Scientist: The target is YitI, a GNAT family acetyltransferase from Flavobacterium branchiophilum, with this sequence: MVIKLDPCAVLSVRQSVLRIGLPLESCVFEGDNEPNTQHFGFVVGQRIVGVVTLMKKEHHQLNHQNSFQLRGMAVLDAFRGQNIGNALLKQCEIAVASFEKSLIWMNARKGALDFYSKFQYEVVGFGFEIDQIGTHFLMKKEFYR

The starting minibinder is: QELSREEESAFRQFVSLVEKKPEKKALFQGRLLLGNYFEDFPPEKLAEVAEEMYREIREKGSREAAREVLRKAIEEQ

Computed backbone of the complex, before any changes:
Amino acid sequence: MVIKLDPCAVLSVRQSVLRIGLPLESCVFEGDNEPNTQHFGFVVGQRIVGVVTLMKKEHHQLNHQNSFQLRGMAVLDAFRGQNIGNALLKQCEIAVASFEKSLIWMNARKGALDFYSKFQYEVVGFGFEIDQIGTHFLMKKEFYR
Amino acid sequence: QELSREEESAFRQFVSLVEKKPEKKALFQGRLLLGNYFEDFPPEKLAEVAEEMYREIREKGSREAAREVLRKAIEEQ
Repeated sequence: MVIKLDPCAVLSVRQSVLRIGLPLESCVFEGDNEPNTQHFGFVVGQRIVGVVTLMKKEHHQLNHQNSFQLRGMAVLDAFRGQNIGNALLKQCEIAVASFEKSLIWMNARKGALDFYSKFQYEVVGFGFEIDQIGTHFLMKKEFYR
Repeated sequence: QELSREEESAFRQFVSLVEKKPEKKALFQGRLLLGNYFEDFPPEKLAEVAEEMYREIREKGSREAAREVLRKAIEEQ
């Protein structure tokens, strides 16, 4: 079940999946508390097992009226392979569906390319390195009402 | 008997929810938040602890009493 979360409720899953062994402060993203930022979580039993964040944010290479960055997609390892990421991504797409035209973009890790490509996100340009994090690709999908 | 760093983080996040959200949302998301930090707590204990912490913070105005509720719940496991 996907629900809308308060910003603080995404931090434990981000830490467990994206910031292993790092302090909680590294799990807070700039923009998390902005009014137009939405956080979603997938609940199993009494646990949040997956999270994603959708921020109103433009990318300098992408010119679009309603532009949103998808960040912090994370699913607890024990719950991978259960289409939880699919459900979280679909919720983000629903969140922008009210606009006549919108764009979702992300800086996807190399290992996530196949996942986002399956949902019709396309790579923009070439891969780039983020120091000590690895190869990333800018990906986007446009939405029309 | 002090809370660990992780346990203290869970406490502070719970307090933030309670002070910023209406009771229904605070208890619902607070219970889930505690569940992510305290995997060994049964669902009924999560609900009881969240409700008691909520009352101490919101109705009685004592964050320290709420901290003690959490500390005792951890010790009982």

Colleague: The structures and binding changes we discuss are all computed, and none is measured.

Scientist: What happens with F28Y, L32M and Y37L together in the binder's second helix?

Colleague: Predicted binding is weaker, so the starting design stays as the reference, our best so far. There, F28 lies against the target's I3, L32 against its V43, Q46 and I48, and Y37 against its S12. The new design cannot be placed reliably on the target. Disturbing three contact points may be too much, but no single replacement can be blamed.

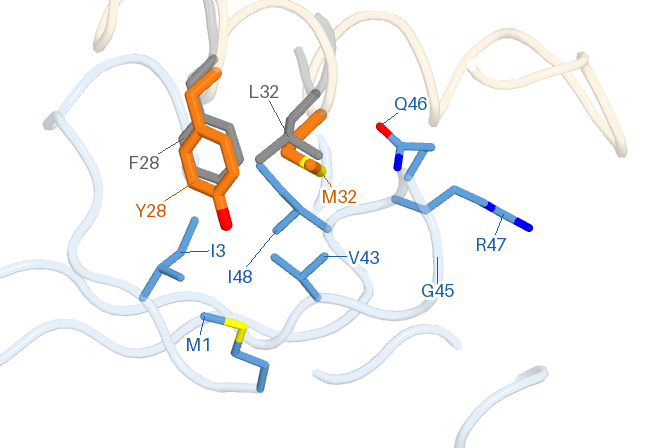
L32M and F28Y near target I3, V43, Q46 and I48, with old side chains gray, new ones orange and target residues blue. These views use one predicted model apiece and draw its polar contacts as dashes; the description keeps to bonds found in a majority of the models.

Scientist: How about Q29N, in the same helix?

Colleague: It underperforms in silico. Q29 hydrogen-bonds to the backbone of the target's K4 and D6 and rests against L5. Asparagine keeps the amide but is one carbon shorter, so it may struggle to reach both partners. That is an inference, since its binding position is uncertain.

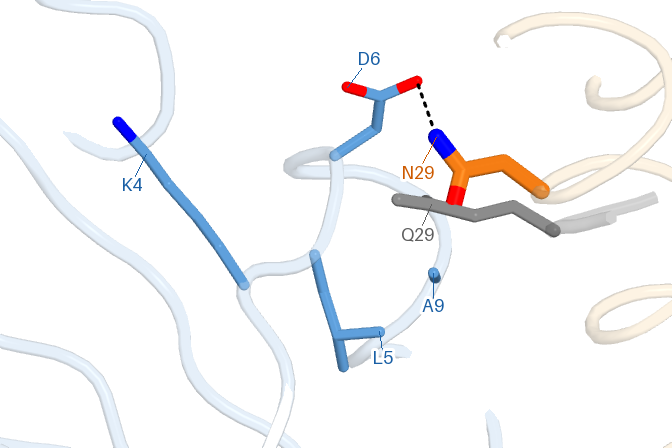
Q29N beside target K4, L5, D6 and A9.

Scientist: And P43R, in the third helix?

Colleague: Computed binding is essentially unchanged. Arginine touches the target's Q46 just as proline does, and the binder's L46 now joins that contact. The new charge finds no salt bridge, and the reference stays.

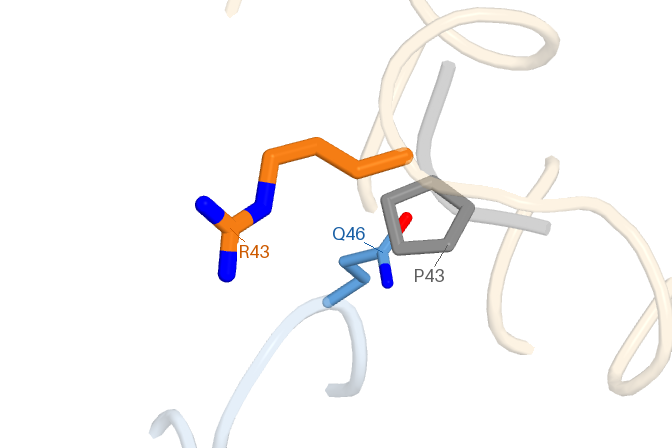
P43R next to target Q46.

Scientist: What does F28W do alone?

Colleague: It is expected to reduce affinity. Phenylalanine meets the target's I3, whereas the tryptophan design has no dependable binding position. The larger double ring may be hard to accommodate there.

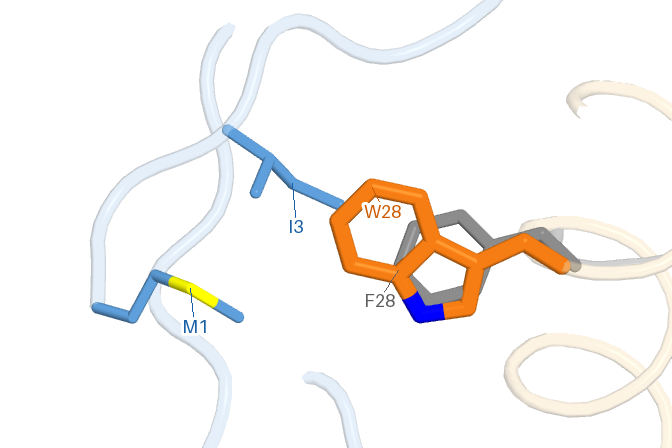
F28W near target M1 and I3.

Scientist: What about Q13V, in the first helix?

Colleague: This design is expected to be a stronger binder. Glutamine only grazes the target's C8, L11 and L24, while valine makes firm contact with C8. A nonpolar side chain probably suits that greasy patch better than an amide. The binder's L46 also picks up target Q46. This becomes the reference.

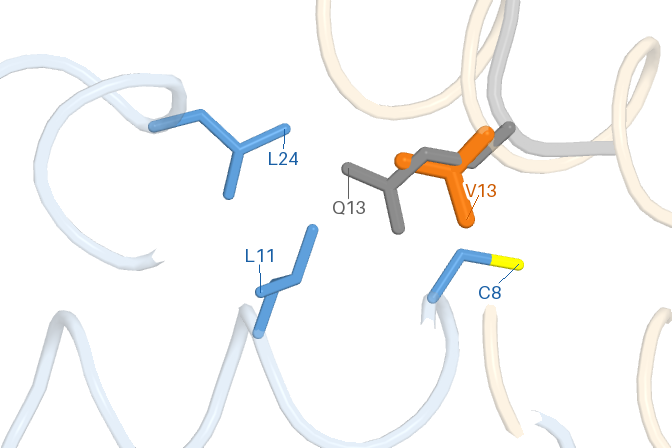
Q13V facing target C8, L11 and L24.

Scientist: Suppose we add V13L and K20R, both in that helix.

Colleague: Computed binding goes up sharply, and both replacements carry forward. Where valine touches C8, the longer leucine reaches the target's L11 and L24. K20 has no lasting partner, but arginine forms a salt bridge with the target's D6. Better hydrophobic coverage and charge pairing are both plausible contributors, and this design cannot separate them.

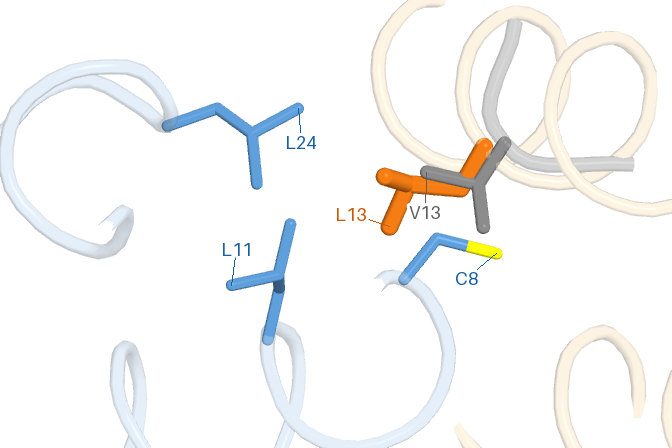
V13L with target C8, L11 and L24.

Scientist: How does P43L fare?

Colleague: Predicted binding is weaker, so proline stays. Both side chains lie against the target's Q46, and the contacts don't explain the difference.

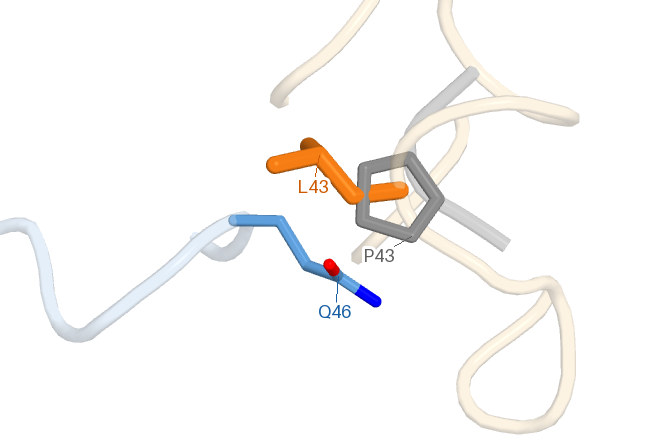
P43L beside target Q46.

Scientist: And Q29D with R31E, in the second helix?

Colleague: That design underperforms badly in silico and has no trustworthy placement. In the reference, Q29 bonds to the target's K4 and D6 backbone, while R31 just brushes Q46. Aspartate cannot donate a hydrogen bond as glutamine does, and it puts negative charge near the target's D6. Reversing the charge at 31 could also contribute.

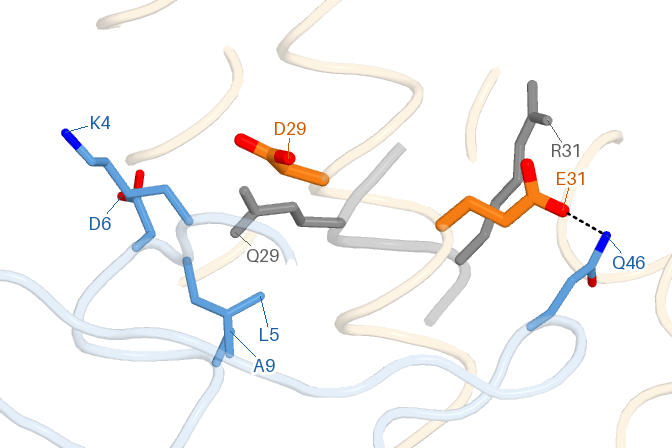
Q29D and R31E with target K4, L5, D6 and Q46.

Scientist: What comes of K25V, also in the second helix?

Colleague: It is expected to enhance affinity, and it joins the reference. Neither lysine nor valine keeps a persistent contact with the target. The effect could be indirect, through the binder's own structure, but the contacts offer no explanation.

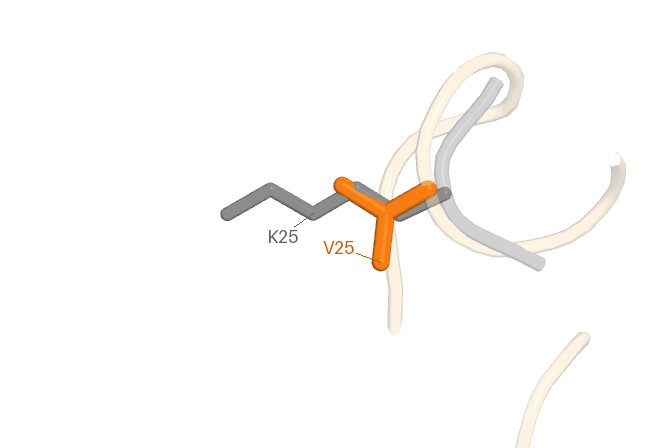
K25V, with no target residue close enough to be drawn.

Scientist: Take L17Y in the first helix, with Q29E and L32F in the second.

Colleague: Computed binding goes down steeply, and the binder's position becomes uncertain. In the reference, L17 sits against the target's D6 and C8, and L32 against V43, Q46 and I48. Aromatic rings may crowd both places. Glutamate keeps the length of Q29 but lacks its hydrogen-bond donor for the target backbone. Any of the three could be responsible.

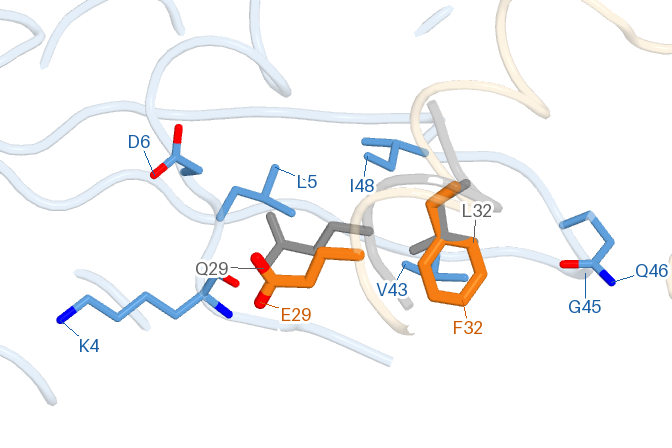
L32F and Q29E near target K4, L5, D6, V43, Q46 and I48.

Scientist: What about R31H by itself?

Colleague: It is expected to be a much weaker binder. In the current reference, R31 hydrogen-bonds to the target's Q46, while histidine holds no regular contact. The binder shifts, its R20 loses the salt bridge to D6, and its N36 loses both a hydrogen bond to S12 and side-chain contact with I48. Arginine's reach seems to help hold the wider interface in register.

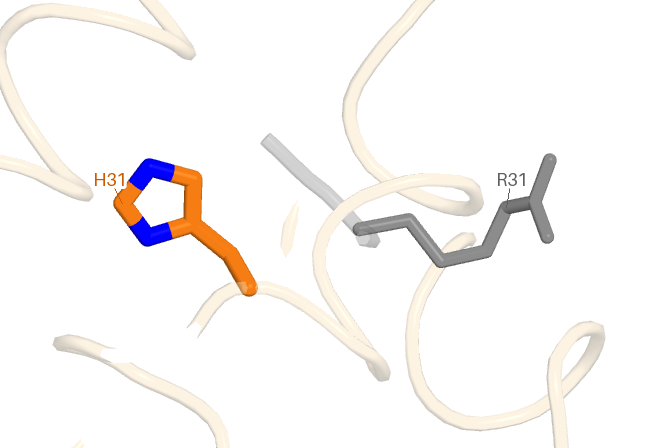
R31H, with the old binder laid onto the new pose and no target residue near enough to draw.

Scientist: How do F28L in the second helix and A47E in the third do together?

Colleague: The pair outperforms the reference in silico and is kept. Leucine gives up phenylalanine's contact with the target's I3, and binder position 47 has no stable target contact before or after. The contacts don't account for the gain, and neither replacement can take the credit. They do suggest that a ring against I3 is dispensable.

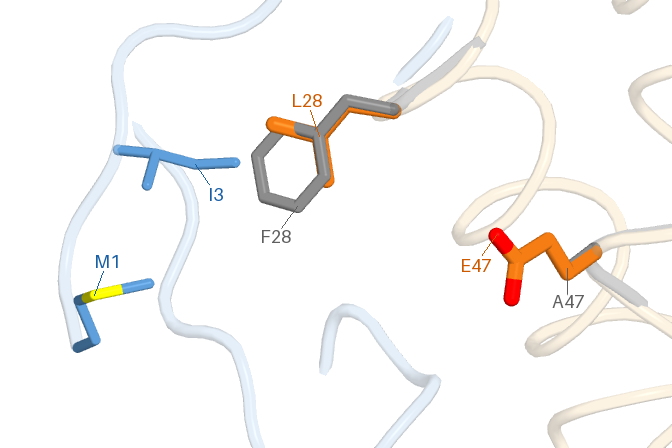
F28L and A47E, with target M1 and I3.

Scientist: And L13I with E39M, in the loop after the second helix?

Colleague: Predicted binding is far weaker. Isoleucine keeps leucine's contact with the target's L24 and adds C8. Methionine still lies along the target's R47 and makes a hydrogen bond involving backbone, but glutamate's salt bridge to R47 is gone. Elsewhere, the binder's R5, S9 and G35 gain contacts with target G21, L24 and R47, respectively, so extra contacts are no guarantee. The lost charge pair is a likely cost, though isoleucine's different branching could matter too.

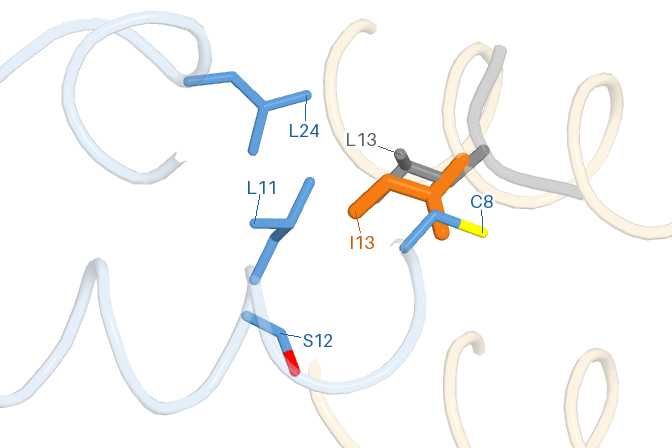
L13I facing target C8, L11, S12 and L24.

Scientist: What does P43M give?

Colleague: Computed binding goes down. Methionine touches the target's Q46, as proline, arginine and leucine all do, so that contact cannot explain their differences. A larger hydrophobic side chain evidently brings no predicted benefit here.

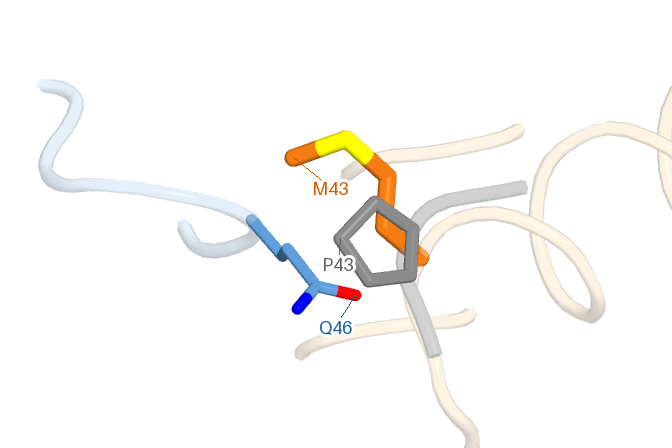
P43M alongside target Q46.

Scientist: Consider Q29Y, R31H and L32N, all in the second helix.

Colleague: They are expected to reduce affinity greatly, and no reliable arrangement emerges. Tyrosine displaces the amide that bonds to the target's K4 and D6, histidine replaces the arginine that bonds to Q46, and asparagine puts a polar group where leucine meets V43 and I48. R31H is already very costly alone, so we cannot tell what the other two add.

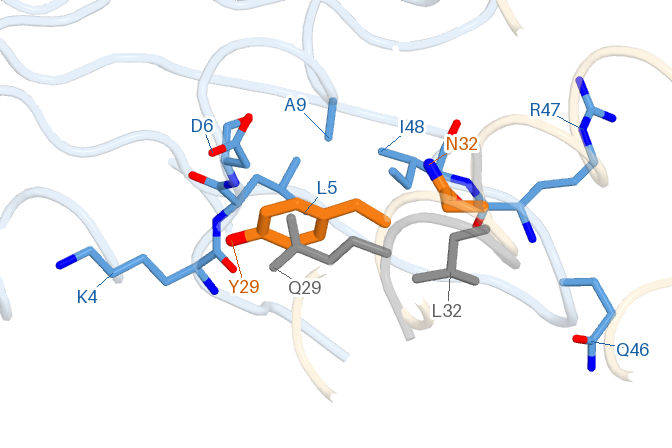
L32N and Q29Y, laid onto the earlier design's pose, near target K4, D6, Q46 and I48.

Scientist: What about S9N in the first helix, K21N in the following loop and L33V in the second helix?

Colleague: Predicted binding is stronger, making this the reference. N9 settles against the target's L24, which serine hardly reaches. N21 hydrogen-bonds to the target's D6 in place of lysine's salt bridge. V33 meets the target's A9, whereas leucine only skims C8. The binder's L13 also gains contact with C8, and its R20 a hydrogen bond to the target's N33. Several small improvements in fit may add up, though none is isolated.

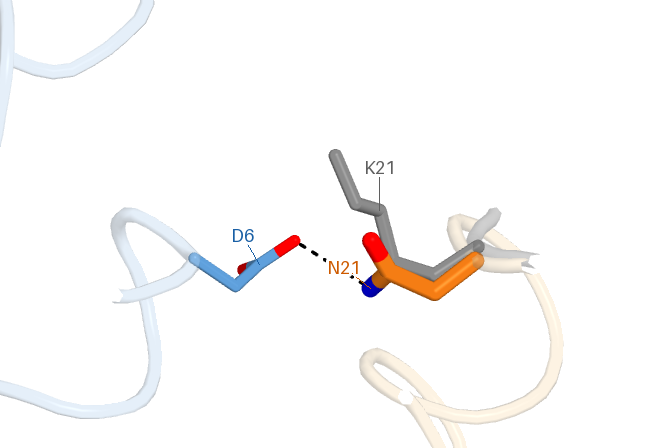
K21N beside target D6.

Scientist: And R12N in the first helix, combined with Q29N?

Colleague: This design is expected to be a weaker binder and is not kept. R12 forms a salt bridge with the target's E25, while N12 has no lasting partner. N29 keeps the D6 backbone bond and L5 contact and adds A9, but loses the bond to K4, consistent with its shorter reach. The binder's R20 gains contact with target P7, but N21 and N36 lose their hydrogen bonds to D6 and S12, and L32 loses touch with R47. Q29N also underperforms alone in silico, so the cost of R12N is unclear.

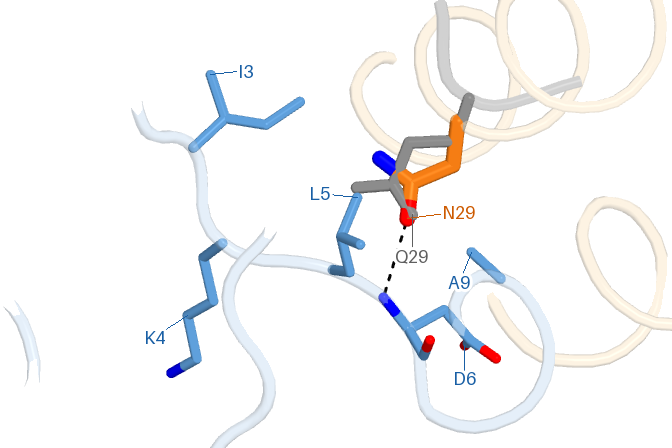
Q29N with target K4, L5, D6 and A9.

Scientist: Which design is best overall?

Colleague: The reference carrying S9N, Q13L, K20R, K21N, K25V, F28L, L33V and A47E. Its predicted binding is far stronger than the starting design's, and its interface is modelled with confidence. Its sequence is: QELSREEENAFRLFVSLVERNPEKVALLQGRLVLGNYFEDFPPEKLEEVAEEMYREIREKGSREAAREVLRKAIEEQ

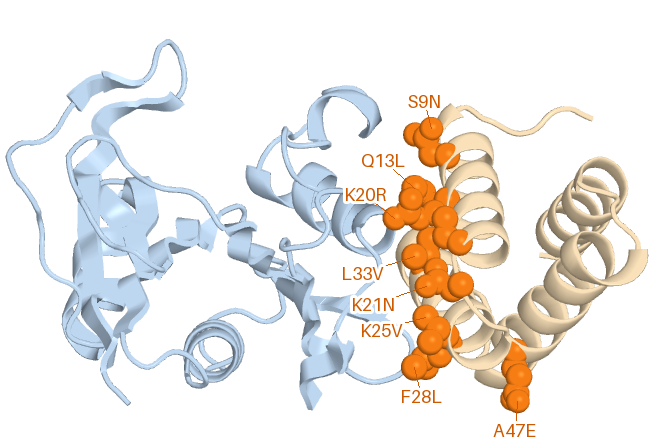
The final complex, with the target pale blue, the binder pale orange and side chains that differ from the start as orange spheres.

Scientist: So what does this target want from a binder?

Colleague: The predictions favor glutamine at binder position 29, bonding to the target's K4 and D6 backbone, and arginine at 31, reaching Q46. These have the clearest support from single replacements, along with a nonpolar residue at 13 for the C8, L11 and L24 patch, where the best design has leucine.

That design also lays L17 against target D6 and C8, V33 against A9, and L32 against V43 and I48, while N36 bonds to S12 and the I48 backbone. Its charges are complementary, with binder R12, R20 and E39 pairing with target E25, D6 and R47, and N21 gives D6 a further hydrogen bond. Support for these choices comes from modelled contacts or grouped replacements, so it is less direct.

The predictions argue against asparagine at 29, histidine at 31, tryptophan at 28, and leucine or methionine at 43. More tentatively, they disfavor acids at 29, aromatic rings at 17 and 32, and giving up the salt bridges to the target's E25 and R47.